# Designing a minibinder against a DUF4360 protein

The target is a DUF4360 domain-containing protein from Actinoplanes missouriensis.

Target sequence: MLGALAVAAPAQAGPTPDEMMIIDVVNANGSGCPDESKAISVAKDNKAFTVTYAEYTAQVGPEATPLDFRKNCQLALDIKVPNGFTFAIATADYRGYANLQKGARAEQLASYYFQGYTQTTRSSHPLRGPMDDNWQRTDHVGIASMNWLKCGDRRVLNINTELRVNRGTSDSRKHTSFISMDSTDAAINTVYRLQWKKCS

Starting binder sequence: MESKEASKKFLKEILEEAKGFKSKEEAQDFLEDLFENGDGDYPKLMKFLKKKMKKLNDTYYSLEDFVEDLLKYL

All structures here are computed, and every effect on binding is a prediction rather than a measurement.

## 1. E17D

The starting binder serves as the first template. Its E17, in helix 1, forms a salt bridge with target R70. With E17D, predicted binding is weaker, and the template stays. D17 keeps the bridge and binder N37 gains contact with target F69, so the contacts do not explain the decline.

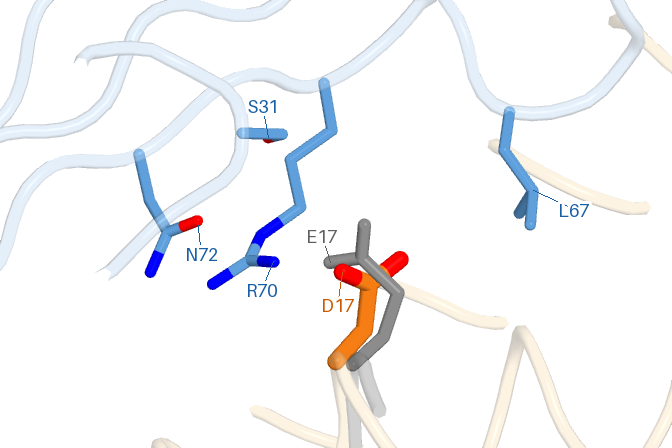
E17D near target S31, L67, R70 and N72, with the old side chain gray, the new one orange and target residues blue. These views use one predicted model apiece and draw its polar contacts as dashes; only those that persist from model to model count as bonds in the text.

## 2. E36R

Binder E36, in helix 2, pairs with target R105, hydrogen-bonds to and rests against N166, and bonds through its backbone to R167. E36R is predicted to bind far worse and is dropped. No reliable complex emerges. The charge reversal probably replaces attraction with repulsion beside the target's arginines.

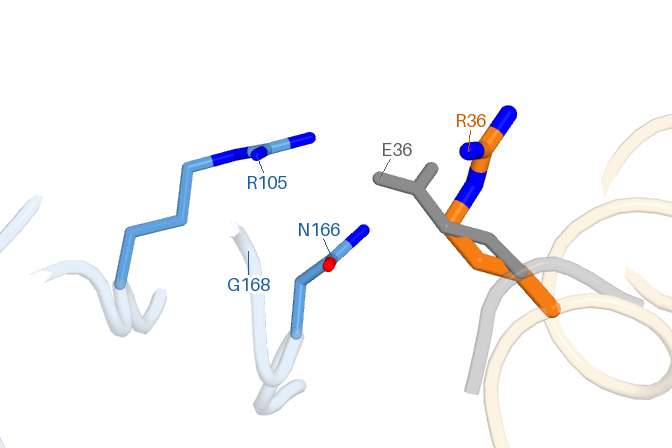
E36R beside target R105, N166 and G168.

## 3. D33G and M46F

In helix 2, binder D33 lies against target F69 and forms a salt bridge with R164; M46, in helix 3, has no consistent target contact. Together, D33G and M46F are expected to enhance affinity, and this variant becomes the template.

G33 only grazes F69, while F46 reaches target P66. Binder E17 gains a hydrogen bond to target S31, and binder E36 loses its packing with target N166. Covering the proline with a ring may outweigh the lost bridge, but neither substitution can be credited alone.

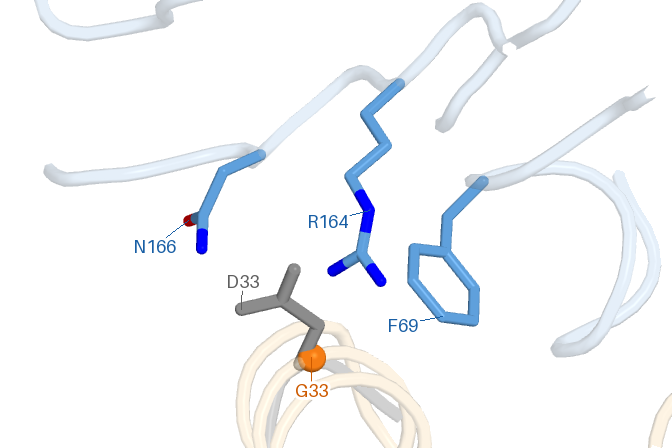
D33G near target F69, R164 and N166.

## 4. L34W

Binder L34, in helix 2, nestles among P66, L67 and F69 of a target loop. Predicted binding is much weaker with L34W, which is discarded. The binder can no longer be placed with confidence, suggesting that tryptophan is too bulky for this hydrophobic site.

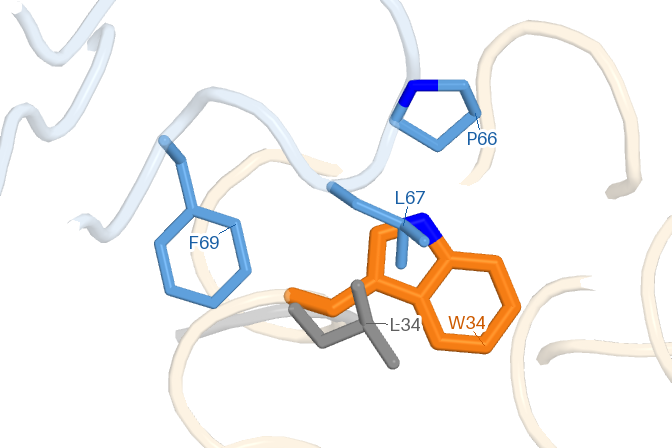
L34W among target P66, L67 and F69.

## 5. F10I and F30I

Binder F10, in helix 1, covers target P66 and L67, while F30, in helix 2, meets L67, F69 and R70. The F10I and F30I variant is predicted to bind far worse, leaving the template unchanged. Its position on the target is uncertain. Two shorter, branched side chains probably cannot replace the broad surfaces of the rings.

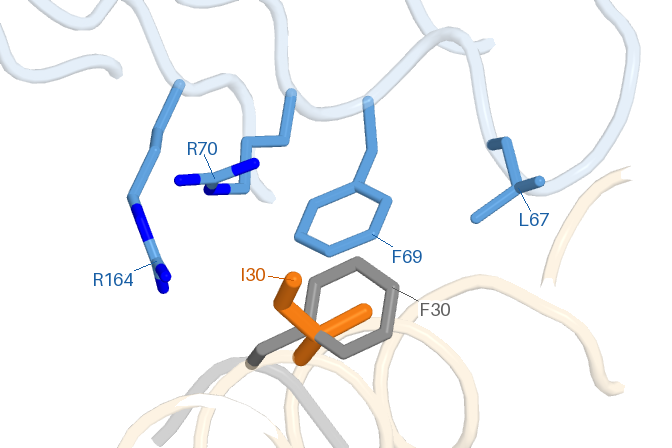
F30I near target L67, F69, R70 and R164.

## 6. E36T and D39S

Binder E36 hydrogen-bonds to target N166 and, through its backbone, to R167; binder loop residue D39 brushes target P66. Combining E36T with D39S is expected to reduce affinity, so neither is kept.

T36 retains only the backbone bond, and S39 has no lasting contact. Binder N37 loses its bond to target V165, and binder D41 replaces F46 against target P66. Shorter reach and the loss of two negative charges near target arginines may both contribute.

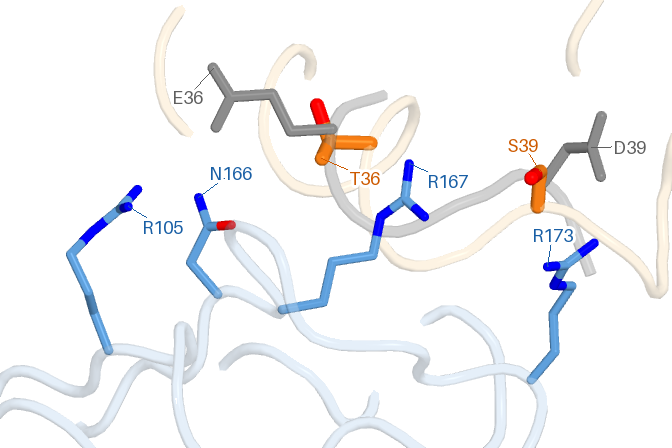
E36T and D39S near target R105, N166, R167 and R173.

## 7. F30W and D39Q

Binder F30 sits against target L67, F69 and R70, and D39 lightly contacts target P66. With F30W and D39Q, predicted binding is weaker, and the template stands.

W30 keeps the same partners, and Q39 bonds to the backbone of target S172. However, the binder loses the N37 bond to target V165 and the F46 contact with P66, while its E26 approaches the like-charged target E162. Either substitution might be shifting the fit.

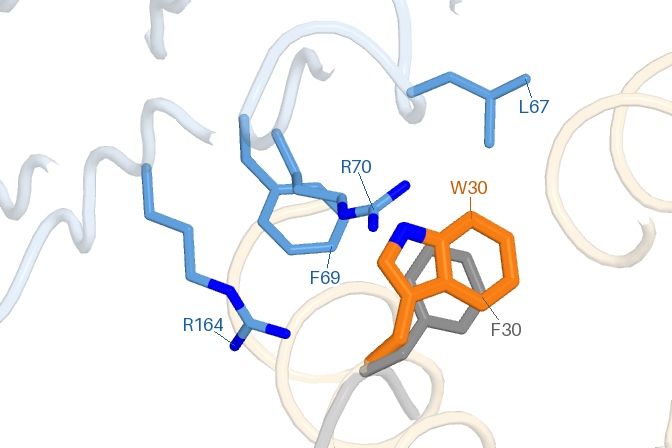
F30W against target L67, F69, R70 and R164.

## 8. E17V and G38N

Binder E17 bridges to target R70 and hydrogen-bonds to S31; binder loop residue G38 skims target P66 and R167. The variant with E17V and G38N is predicted to bind better and becomes the template.

V17 makes only light contact with target L67 and R70. N38 rests on P66 and bonds to its backbone, and binder D39 gains a salt bridge with target R167. Binder E13, F21 and L34 lose packing with L67, R70 and P66, respectively. Firmer anchoring of the binder's loop may explain the gain, although the substitutions are not separated.

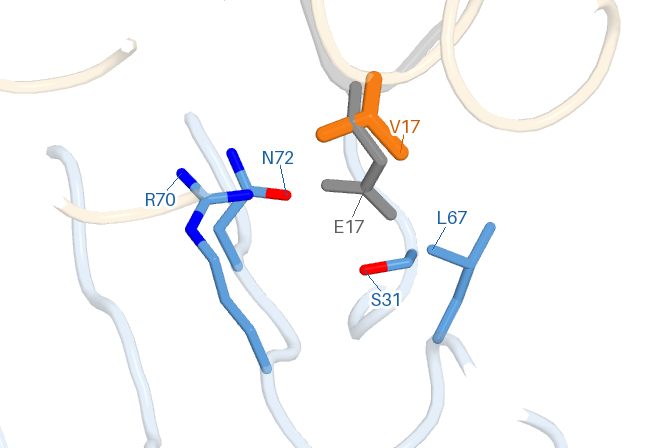
E17V near target S31, L67, R70 and N72.

## 9. F10I

Binder F10 lies over target P66 and L67. On its own, F10I is expected to reduce affinity, and phenylalanine stays. I10 touches the same residues, while binder E13 and V17 settle against target L67 and F21 against R70. These additions apparently do not compensate for the ring, which probably fits the site more fully.

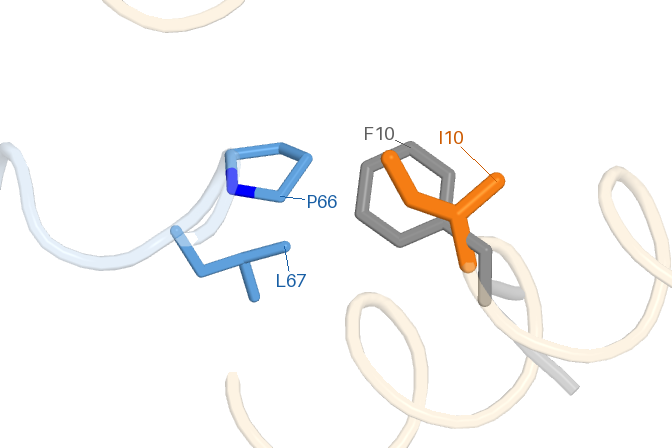
F10I over target P66 and L67.

## 10. V17D and L34M

Binder V17 grazes target L67 and R70, and L34 contacts target F69. Predicted binding is far weaker with V17D and L34M, and both are discarded.

D17 only skims target S31, L67 and R70. M34 spreads across P66, L67 and F69, while binder F21 and Y42 gain contact with R70 and P66, respectively. The added contacts do not explain the loss; a charge beside the nonpolar L67 may be costly.

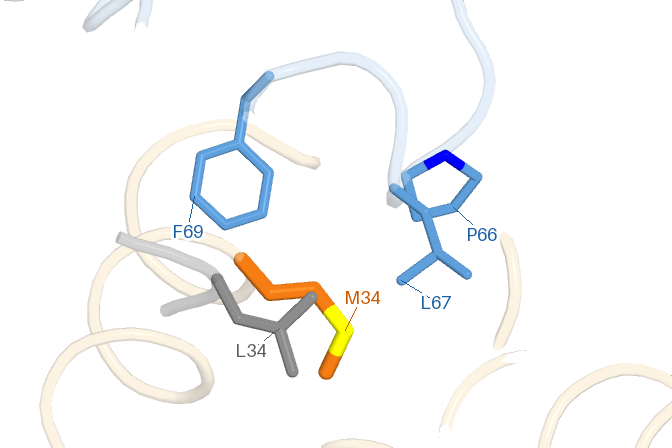
L34M among target P66, L67 and F69.

## 11. E13L and D29S

Binder E13, in helix 1, is in marginal contact with target L67; D29, in helix 2, forms a salt bridge with target R164. Together, E13L and D29S are predicted to bind much worse, so the template remains.

L13 gains little hold on L67, though binder F21 meets target R70. S29 bonds to R164 through both side chain and backbone. Serine may be a poor replacement here, lacking both a charge and a broad surface, but E13L could also be responsible.

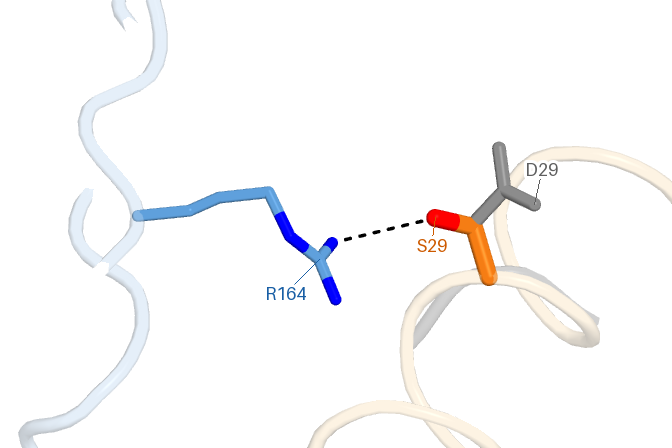
D29S beside target R164.

## 12. K22M and N37H

Binder loop residue K22 brushes target Q74 and Y113. Binder N37, in helix 2, fits against target V60, F69 and N166 and bonds to the backbone of R167. K22M with N37H is expected to reduce affinity sharply, and the pair is dropped. The binding arrangement becomes unreliable. Histidine may crowd the snug asparagine site, though a contribution from K22M cannot be excluded.

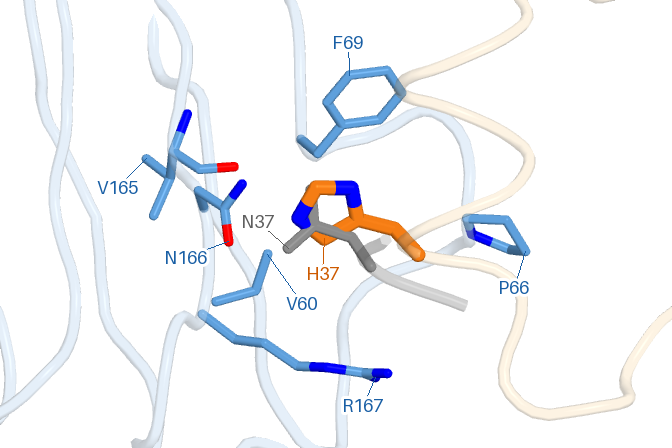
N37H among target V60, P66, F69, V165, N166 and R167.

## 13. G33I

Binder G33 makes minimal contact with target F69. Predicted binding is essentially unchanged by G33I, and the template keeps glycine.

I33 lies against target F69 and N166, and binder I14 reaches target L67. Meanwhile, binder N37 loses its packing with F69 and N166, and N38 its bond to target P66. The new side chain appears to trade contacts with its neighbors.

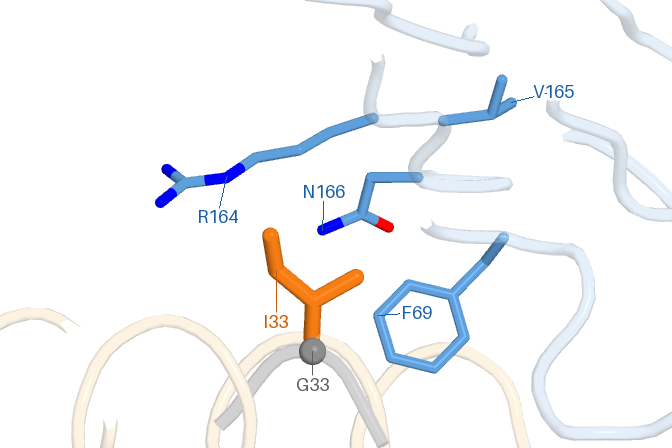
G33I near target F69, R164, V165 and N166.

## 14. E26R and D29F

Binder E26, in helix 2, has no stable target partner, while D29 pairs with target R164. The variant carrying E26R and D29F is predicted to bind worse and is set aside.

R26 forms a salt bridge with target E162. F29 lies along R164 and bonds to it through the backbone. These contacts may not repay the lost D29 bridge, but the responsible substitution is unknown.

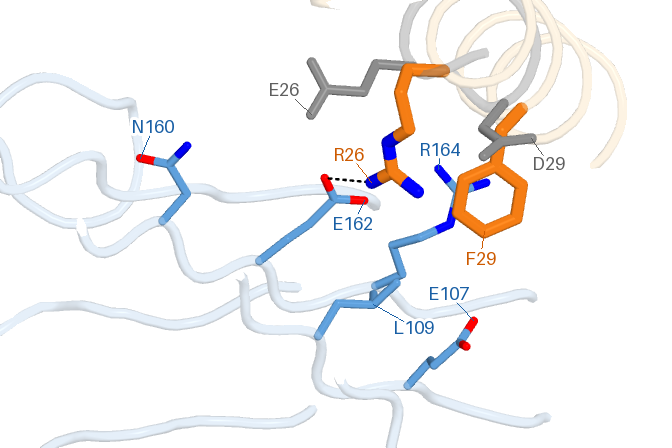
D29F and E26R near target E107, L109, N160, E162 and R164.

## 15. D29Y

Binder D29 makes its salt bridge with R164, on a target strand. With D29Y, predicted binding is stronger, and this variant becomes the template.

Y29 rests against target E107 and R164, hydrogen-bonds to E107, and bonds through its backbone to R164. The ring probably covers the nonpolar stems of these side chains while the hydroxyl engages the glutamate. Phenylalanine lacks that hydroxyl, although its variant also carries E26R, which clouds the comparison.

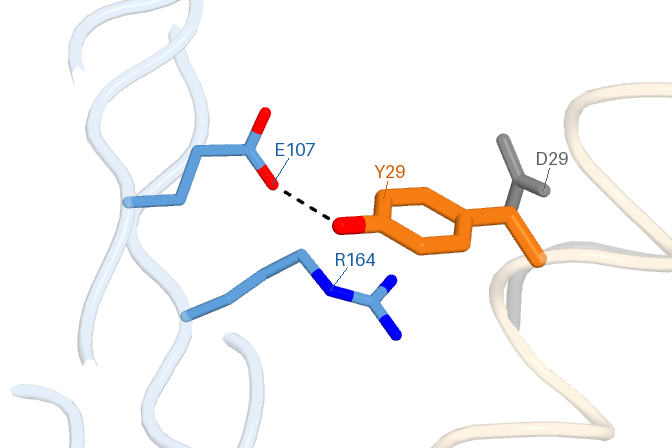
D29Y beside target E107 and R164.

## 16. G20Q and Y29E

Binder G20, in helix 1, makes a backbone hydrogen bond to target Q74, and Y29 engages target E107 and R164. Introducing G20Q and Y29E is expected to reduce affinity greatly; neither is retained.

Q20 bonds to target N72 and leans on Q74, while E29 bridges to R164 but leaves E107. Binder N37 loses its bond to target V165, though F21 gains contact with R70, and L34 and D41 with P66. Losing the tyrosine is a likely cost, possibly compounded by G20Q.

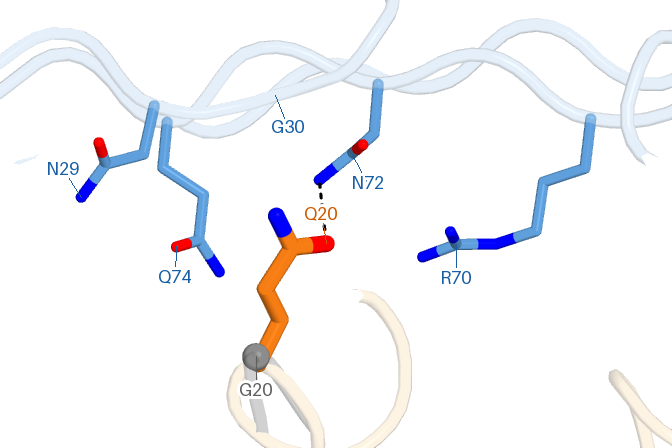
G20Q near target N29, G30, R70, N72 and Q74.

## 17. I14Q and E26S

Binder I14, in helix 1, just reaches target L67, and E26 sits near the like-charged target E162. With I14Q and E26S, predicted binding is far weaker, so the template is unchanged. No dependable binding geometry results. Serine should relieve repulsion, which casts suspicion on glutamine disturbing the packing between the binder's helices, but this is untested.

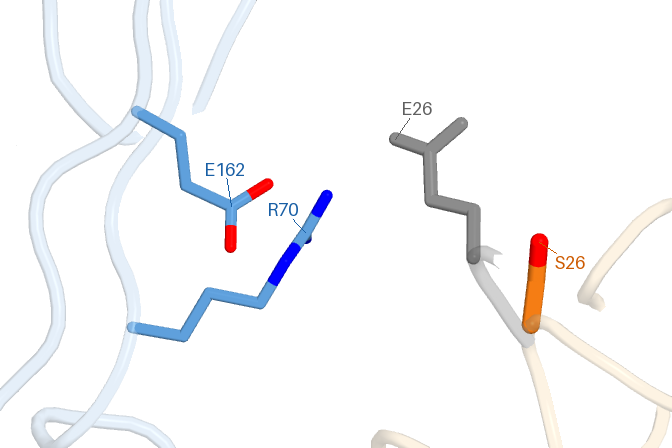
E26S near target R70 and E162.

## 18. V17D

Binder V17 lightly contacts target L67 and R70. V17D alone is predicted to bind far worse, and valine stays. D17 does form a salt bridge with R70. Since every variant with aspartate here fares poorly, its short side chain may hold the charge too near L67, at a cost in lost hydration that the bridge cannot repay.

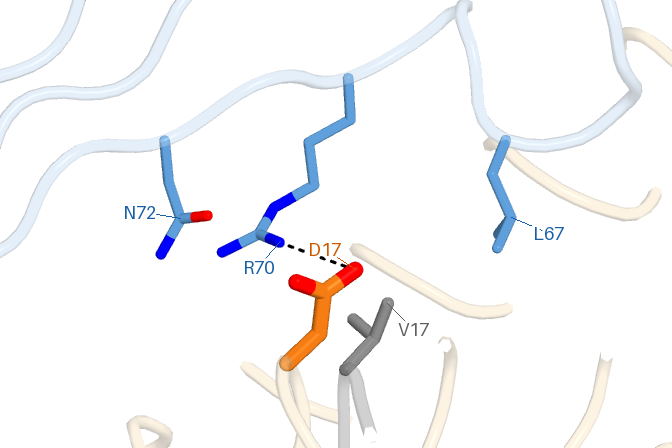
V17D near target L67, R70 and N72.

## What the predictions favor

The best design is variant 15, which carries E17V, D29Y, D33G, G38N and M46F. It is predicted to bind far better than the starting binder, and its interface is modeled with confidence.

Final binder sequence: MESKEASKKFLKEILEVAKGFKSKEEAQYFLEGLFENNDGDYPKLFKFLKKKMKKLNDTYYSLEDFVEDLLKYL

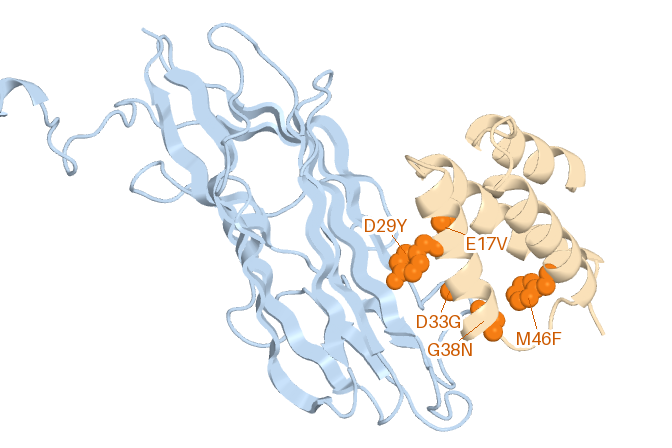
The final complex, with the target pale blue, the binder pale orange and side chains that differ from the start as orange spheres.

The predictions favor well-fitted hydrophobic side chains around the target loop bearing P66, L67, F69 and R70: phenylalanine at binder positions 10 and 30 and leucine at 34. Tyrosine at binder position 29 spans target E107 and R164, and is the only improvement traced to a single substitution. Position 33 accepts glycine or isoleucine, and F46 has no steady target contact in the final model.

Polar binder residues complete the interface. N37 and N38 bond to the target backbone, at V165 and R167 and at P66, respectively, and the backbone of G20 bonds to target Q74. The acids E36 and D39 complement target R105, R167 and R173.

The predictions disfavor aspartate at binder position 17, isoleucine at 10, tryptophan at 34 and arginine at 36. They also caution against choosing a residue merely because it adds a contact: near this target's R70 and R164, designs without the original salt bridges are predicted to bind better.